# Fitting a two-helix minibinder to an AbiEii/AbiGii toxin family protein

The surface this binder covers is a largely hydrophobic stretch of short helices and loops, edged with charged side chains. It belongs to a nucleotidyl transferase of the AbiEii/AbiGii toxin family from an unclassified Caldicellulosiruptor.

The target, possibly one domain of the protein: MLSELFNKALLILDCAKIPEEEWTFGGGTALSLYFHHRESKDIDIFLTEAQYLPFLSPRLNEVAREIVDDYTEASNFVKLRFPEGEIDFVVAPYLTKDYCQIMEINGRKVRLETPEEIIVKKLFYRAENLKIRDIVDITIVYRERKNQVKTIFFIDLSKN

The 66-residue starting binder: MSESKKKLKKELENAKDFLKFLREAIKKKKKSSSKKKSSKKNLIKLINLYKAVKQEIKELEAILKD

Folding the sequences together gives this model.
């Protein structure tokens, strides 16, 4: 069962009328659904279309406006801060070939990022500021998906 | 050995195996590295990850010493 914060993220996405196929669930909390290796409460939602971001901000999103006062927005993300954790809506390309799988949660189709996509994103975007949690996540994925990780590290991490 | 200590020992073994893999991946990237900006950035990312895993190994070894 996912946290209350994930349900809040779903309500915000629905308010913005963003279809389920346009976003993925990633980051440490998504990874914990595979491996149950640590507690994780933050919700990381990824999209490829920047035009969606304004509609996830409390400035334009009625649901977000009602439930959060503390937020940051930029050209490529909207971060909502709650006492129990953060919701991050982030515009970023997917970095691996088969980057997600569909998981049904309470009658909803959720595009859950693969462990490989999650750790490649951590490396690509956070390499100079890796946290202890990131290292734990990367080493667990190496343990559990060793051949897949080895294959990815032999392929250029940048698609360009 | 307690279950907690057995788990940490397995984590240490995995981290060491990962460190060996990262060393080989870095060597391969250096040999095939072009002068492209993106290729150099990816090498730096691997080096940073290598350093972080090496530090994790030191911390695990210190915990297991007790």
């Amino acid at each position: 069962m996912l946290s209350e914060l994930f349900n809040k993220a779903l309500l915000i996405l629905d308010c913005a009328k963003i279809p389920e196929e346009e976003w993925t669930f990633g980051g440490g909390t998504a990874l914990s659904l595979y491996f149950h290796h640590r507690e994780s409460k933050d919700i990381d939602i990824f999209l490829t279309e920047a035009q969606y971001l304004p509609f996830l901000s409390p400035r334009l999103n009625e649901v977000a406006r009602e439930i959060v006062d503390d937020y940051t927005e930029a050209s490529n993300f909207v971060k909502l801060r709650f006492p129990e954790g953060e919701i991050d809506f982030v515009v970023a390309p997917y970095l691996t070939k088969d980057y997600c799988q569909i998981m049904e949660i309470n009658g909803r189709k959720v595009r859950l990022e693969t462990p490989e996509e999650i750790i490649v994103k951590k490396l690509f975007y956070r390499a100079e500021n890796l946290k202890i949690r990131d290292i734990v996540d990367i080493t667990i994925v190496y343990r559990e998906r060793k051949n897949q990780v080895k294959t990815i590290f032999f392929i250029d991490l940048s698609k360009n | 050995m307690s279950e907690s200590k057995k788990k940490l020992k397995k984590e240490l073994e995995n981290a060491k195996d990962f460190l060996k893999f990262l060393r080989e991946a870095i060597k391969k990237k250096k040999k095939s590295s072009s002068k492209k900006k993106s290729s150099k950035k990816n090498l730096i990312k691997l080096i940073n990850l290598y350093k972080a895993v090496k530090q994790e190994i030191k911390e695990l070894e210190a915990i297991l010493k007790d």

Nothing here is measured in a lab: every structure and outcome is a computer prediction. Each variant is built on and compared with the best design so far, called the reference. Residues numbered up to 66 are the binder's, and those above 120 are the target's.

## K45R, L46W and A52V

On helix 2, K45 lies against L123, F124 and A127, L46 against F153, and A52 against I135. What's the predicted binding outcome of these changes?

A reduction. R45 hydrogen-bonds to the backbone of L123 and F124, and W46 and V52 keep their partners, but E56 leaves I135. The added bulk may shift the helix.

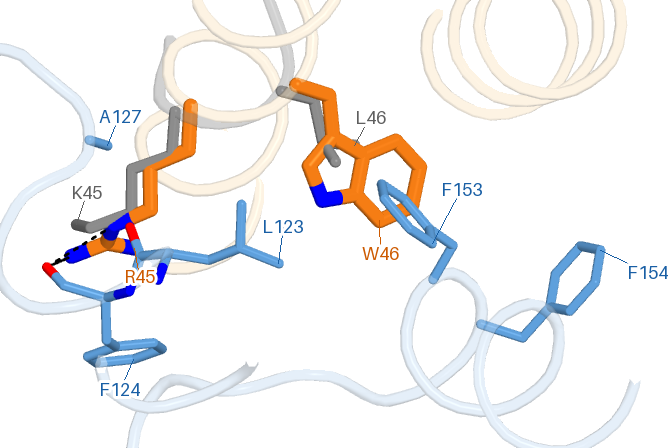
K45R and L46W near L123, F124 and F153, with old side chains gray, new ones orange and target residues blue. The close-ups each come from a single predicted structure, whose polar contacts are dashed; the text goes by what most predictions agree on, which may be fewer bonds.

## K29N and K45T

K29, on helix 1, grazes D156, while K45 spans L123, F124 and A127. These changes would impair predicted recognition: true?

True, and severely. N29 finds no lasting partner, T45 misses F124, and N14 loses its hydrogen bond to the T139 backbone. The shorter side chains may lack lysine's reach.

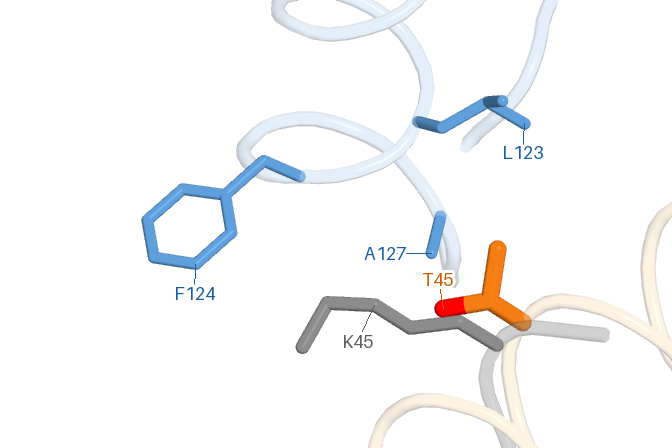
K45T beside L123, F124 and A127.

## D17E, K29A and L46W

On helix 1, D17 hydrogen-bonds to Y142 and pairs with K146. K29 skims D156, and L46 meets F153. Is this a predicted gain of affinity?

No, it falls sharply. A29 reaches L157 and W46 adds L123, D156 and L157, yet the hydrogen bonds from positions 14 and 17 disappear. Tryptophan may be too large here, though it never comes alone.

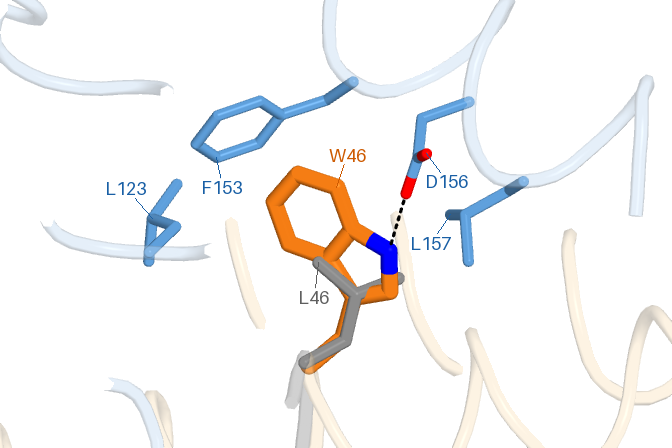
L46W among L123, F153, D156 and L157.

## L46F and N48L

L46 rests on F153, and nearby N48 just brushes A127 and E128. Is the modelled binder improved by these changes?

It appears so, and this becomes the reference. F46 bridges L123 and F153, L48 settles against A127 and E128, and K29 gains a hydrogen bond to the F153 backbone. Fuller hydrophobic coverage probably helps, though neither change is isolated.

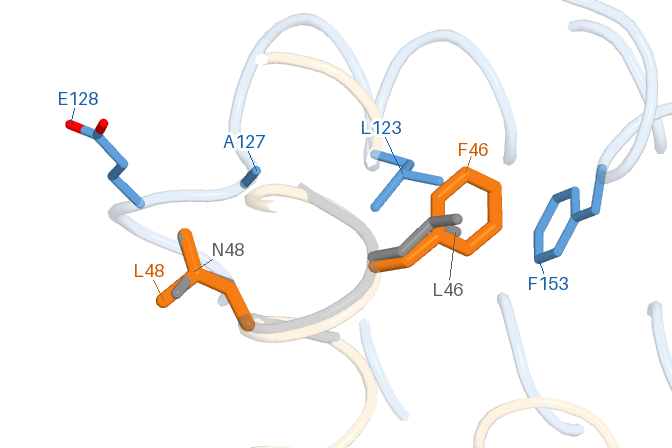
L46F and N48L with L123, A127, E128 and F153.

## L48Q, L49M and E59Q

L48 covers A127 and E128, L49 sits among L123, I138 and F153, and E59 has no stable partner. What happens to predicted binding?

It weakens. Q48 keeps only A127, M49 trades F153 for L130, and Q59 grazes I132. N14 and D17 lose their hydrogen bonds, so flexible methionine may seat the binder differently.

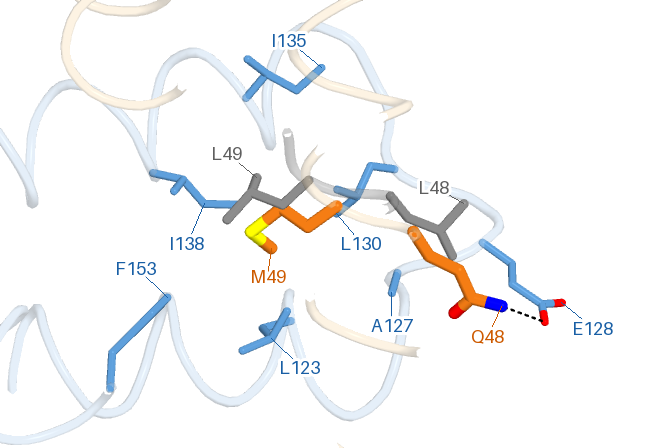
L49M and L48Q near L123, A127, I138 and F153.

## N14Q, K29I and L49M

N14 and K29 hydrogen-bond to the backbone of T139 and F153 respectively, and L49 nestles against L123, I138 and F153. Would these changes impair predicted recognition?

Yes, drastically, and the binder cannot be placed reliably. No contacts explain it, but both K29 replacement and L49M recur from earlier setbacks.

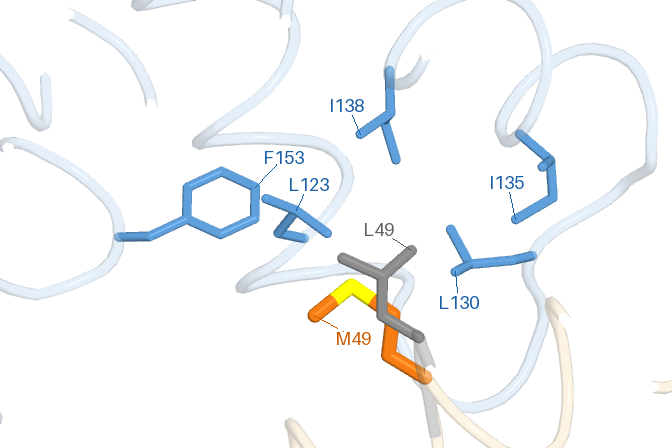
L49M near L123, I138 and F153.

## F18L, A25V and K28Y

Along helix 1, F18 touches I138, Y142 and F153, while A25 and K28 meet F154. Is this set expected to gain affinity?

Yes, and it becomes the reference. L18 exchanges F153 for T139, V25 covers F153 and F154, and Y28 lies against F154. N14 and D17 lose their hydrogen bonds, suggesting that a better hydrophobic fit can outweigh them.

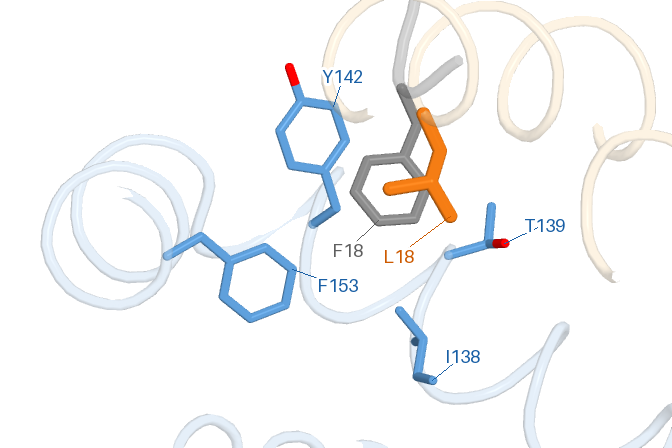
F18L among I138, T139, Y142 and F153.

## A15L, L48N and E56L

A15 skims T139, L48 covers A127 and E128, and E56 leans on I135. Do these changes improve the modelled binder?

It appears not; little changes. L15 meets T139 and L56 adds I132, while N48 loses E128 and V53 leaves I135. Gains and losses may cancel, or leucine at 48 may matter little.

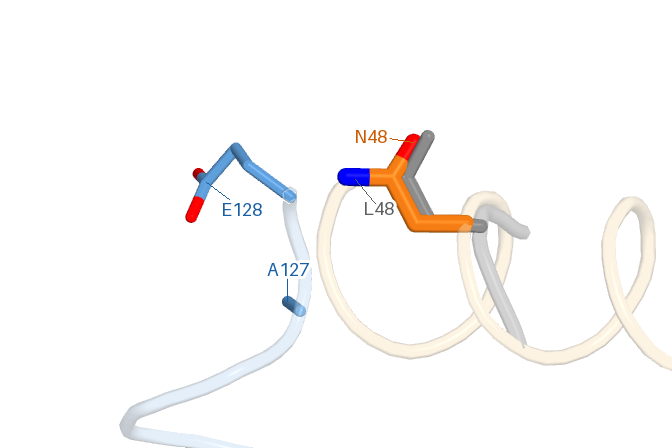
L48N beside A127 and E128.

## D17R and L18I

D17 now only brushes Y142, while L18 fits against I138, T139 and Y142. What's the predicted outcome for binding?

A large reduction, with no trustworthy placement. Arginine might repel K146 and R143, or isoleucine's branch near the backbone might fit poorly.

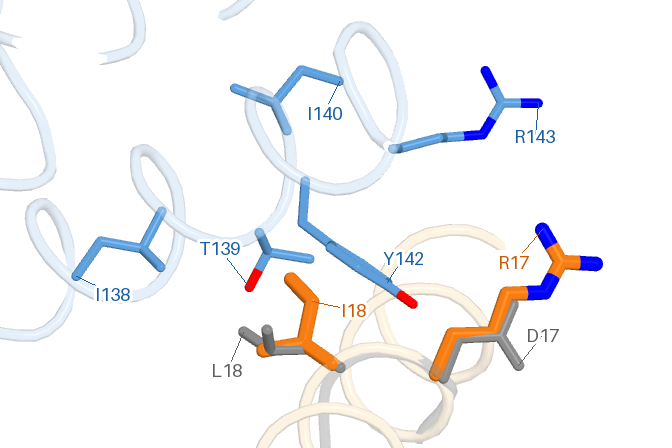
L18I and D17R, laid onto the earlier design's pose, near I138, T139, Y142 and R143.

## V25Y, N42L and A52L

V25 covers F153 and F154, and A52 faces I135. On helix 2, N42 touches F124 and hydrogen-bonds to the L157 backbone. Predicted recognition would suffer: true?

True, and badly. Y25 hydrogen-bonds to the F153 backbone and L52 adds L130, but L42 cannot keep asparagine's hydrogen bond. L18 loses I138, F21 loses V149 and L22 loses F153, as if the bulk props helix 1 away.

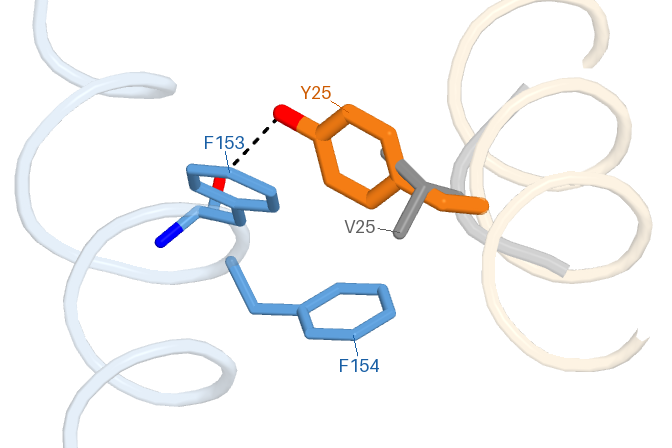
V25Y against F153 and F154.

## E11L, N14D and E56L

Early in helix 1, E11 has no regular partner and N14 lies against R143. E56 touches I135. Is this a predicted gain of affinity?

Yes, and it is the new reference. L11 covers V136 and T139, D14 forms a salt bridge with R143, and L56 stays on I135. E56L also appeared in a neutral variant, so the new hydrophobic contact and charge pair are the likelier causes.

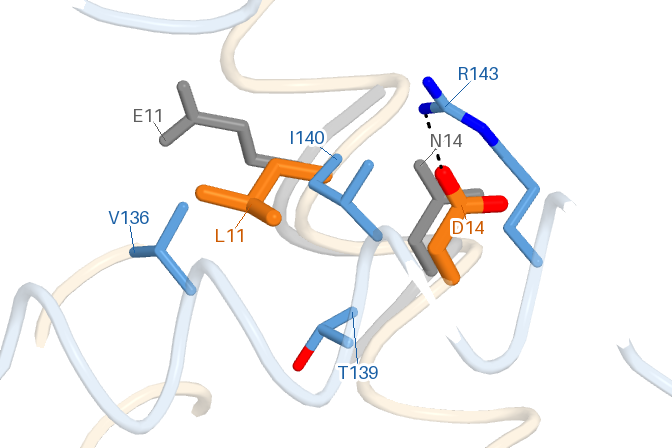
N14D and E11L with V136, T139, I140 and R143.

## I44R and K65A

Neither I44 nor K65, both on helix 2, stays in touch with the target. Is the modelled binder improved?

It appears not; nothing shifts. R44 and A65 also remain outside the interface, which probably explains the tolerance.

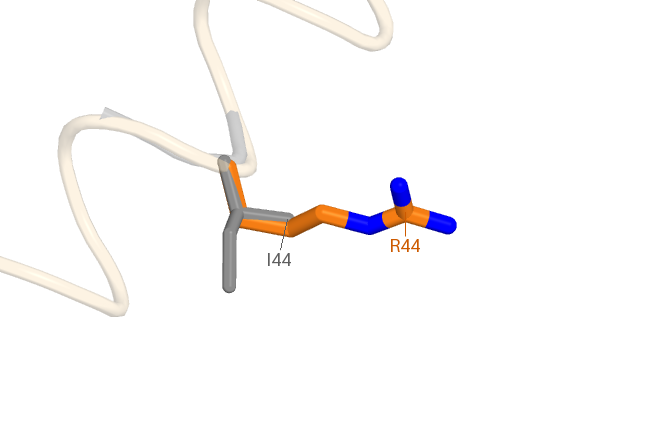
I44R, with no target residue close enough to draw.

## A15L, N42T and I47T

A15 grazes T139, N42 touches F124 and now hydrogen-bonds to D156, and I47 lacks a partner. How does predicted binding respond?

There is no meaningful shift. L15 gains T139 as L11 loses it, and T47 stays unengaged. T42 keeps F124 without the hydrogen bond, which therefore seems dispensable.

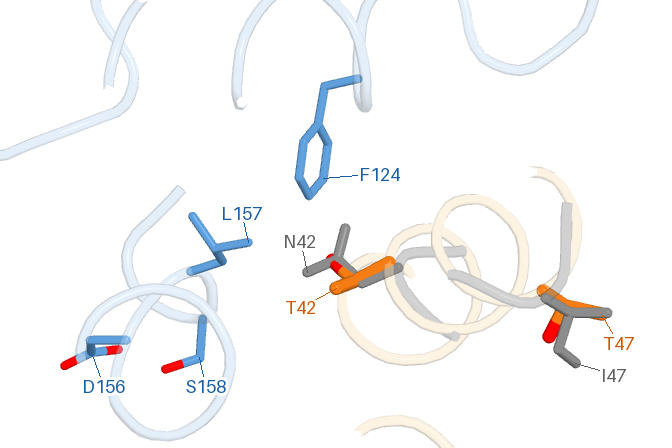
N42T and I47T near F124, D156, L157 and S158.

## F46L, L48I and E59N

F46 contacts L123, F124 and F153, L48 covers A127 and E128, and E59 skims I132. These changes would impair predicted recognition: true?

Not true; it stays steady. L46 keeps only F153, I48 loosens its contacts, and N59 has none. V25 picks up F153, perhaps compensating.

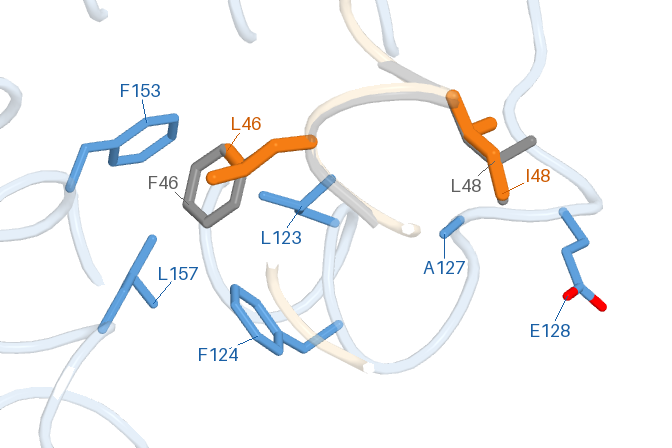
F46L and L48I near L123, F124, A127, E128 and F153.

## E24K, Y28F and F46V

On helix 1, E24 brushes F154 and Y28 rests against it. F46 spans L123, F124 and F153. Is affinity expected to rise?

No, it is essentially unchanged. K24 and F28 preserve the old contacts, so the tyrosine hydroxyl seems unnecessary. V46 retains only F153, which V25 and L49 also reach, so this design apparently needs no ring at 46.

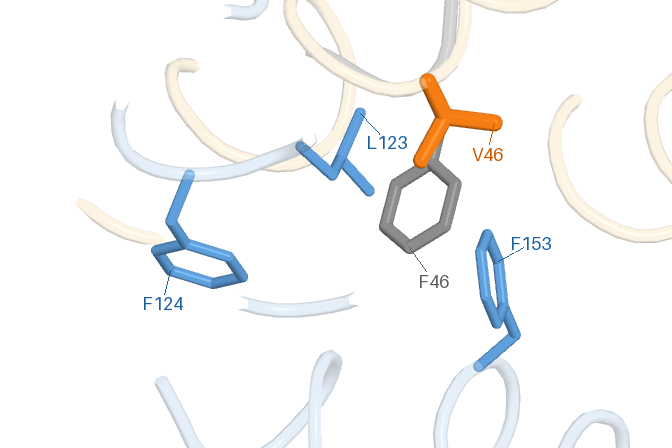
F46V beside L123, F124 and F153.

## L18N and V25G

L18 sits against I138, T139 and Y142, and V25 against F154. Does this pair improve the modelled binder?

It appears not; binding is far worse, and its position becomes uncertain. Asparagine probably suits this hydrophobic site poorly, while glycine removes a side chain and may loosen the helix.

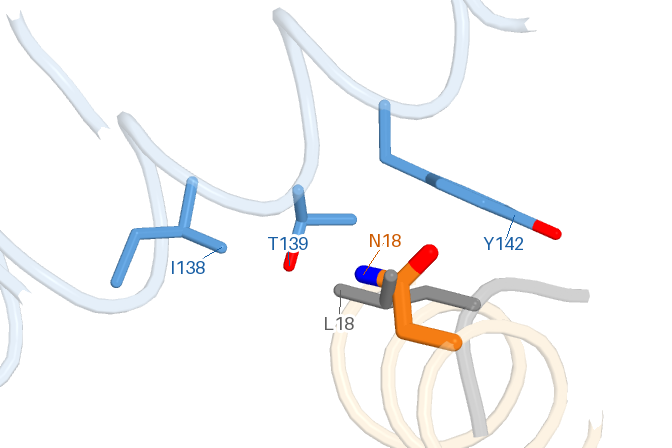
L18N near I138, T139 and Y142.

## D17N, L18N and V53P

D17 lightly contacts Y142 and K146, L18 covers I138, T139 and Y142, and V53 grazes I135. What's the predicted binding outcome?

A steep reduction, again without a dependable placement. The polar residue at 18 is a repeat suspect, but proline could also kink helix 2.

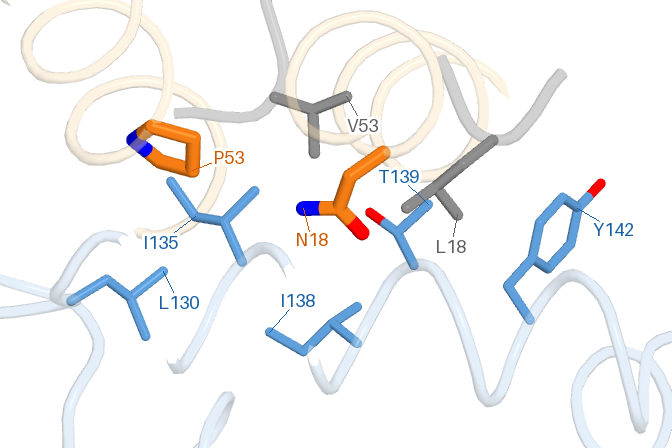
L18N and V53P near L130, I135, I138, T139 and Y142.

## K10A, D17N and L18F

K10 skims R143, D17 brushes Y142 and K146, and L18 holds I138, T139 and Y142. Would predicted recognition be impaired?

No, it holds. A10 makes no contact, N17 still brushes Y142, and F18 keeps leucine's partners and adds F153. Either hydrophobic residue seems to serve at 18, and D17N alone is unlikely to explain the previous collapse.

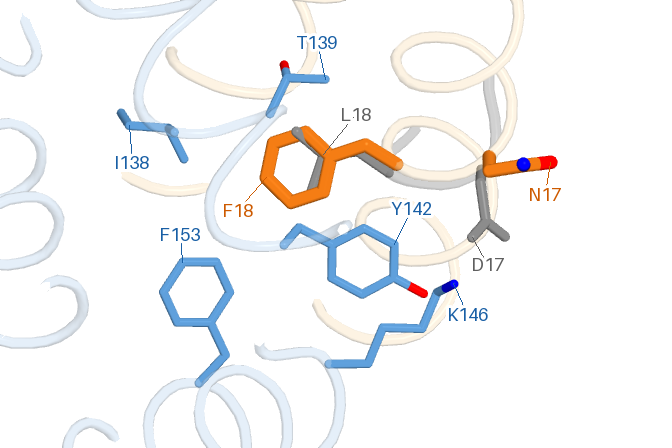
L18F and D17N with I138, T139, Y142, K146 and F153.

## L19H and K65A

Neither L19 on helix 1 nor K65 on helix 2 engages the target. Is this a predicted gain of affinity?

No, it stays about level. H19 and A65 likewise lie outside the interface, and K10 edging toward the like-charged R143 has no evident cost.

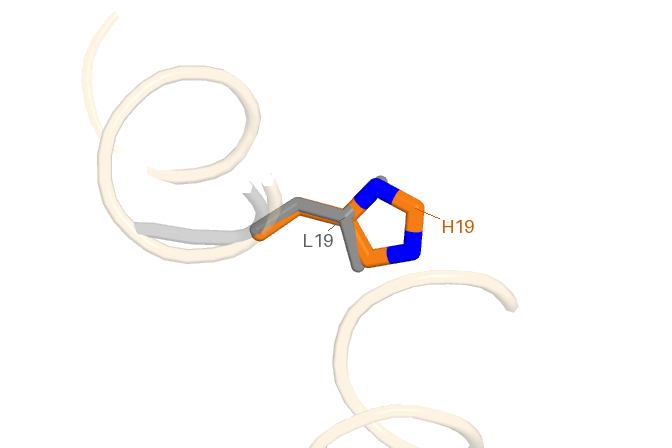
L19H, with no target residue near enough to show.

## What this target wants

The best design carries E11L, N14D, F18L, A25V, K28Y, L46F, N48L and E56L. It has a confidently modelled interface and is predicted to bind far better than the start.

Its sequence: MSESKKKLKKLLEDAKDLLKFLREVIKYKKKSSSKKKSSKKNLIKFILLYKAVKQLIKELEAILKD

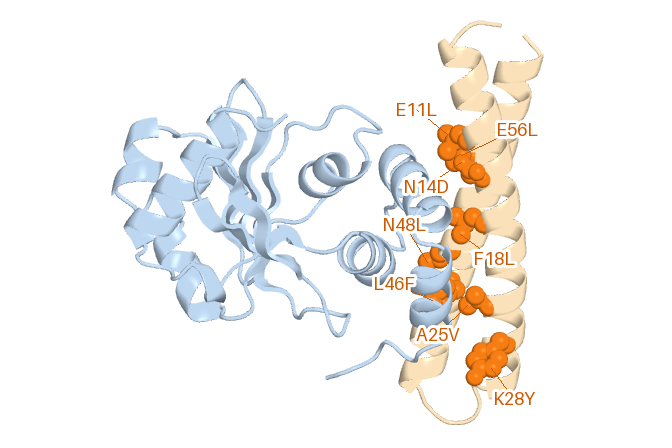
The final complex, with the target pale blue, the binder pale orange and side chains that differ from the start as orange spheres.

On helix 1, the predictions favor leucine or phenylalanine at 18 against I138, T139 and Y142. F21, L22, valine at 25 and an aromatic ring at 28 cover the region around F153 and F154. Leucine at 11 suits V136 and T139, and aspartate at 14 complements R143.

On helix 2, they favor leucine at 49 against L123 and I138, alanine at 52 against I135, and a hydrophobic residue from valine to phenylalanine in size at 46. They also favor keeping K45 across L123, F124 and A127, along with K29 on helix 1. Positions 42, 48 and 56 line the interface but accept some variation, and 19, 44, 47 and 65 tolerate the changes tried.

The predictions disfavor asparagine at 18, D17R with L18I, tryptophan at 46, methionine at 49, tyrosine at 25, larger residues at 52, and glycine or proline within the helices. Each came with other changes, so these are warnings rather than isolated effects.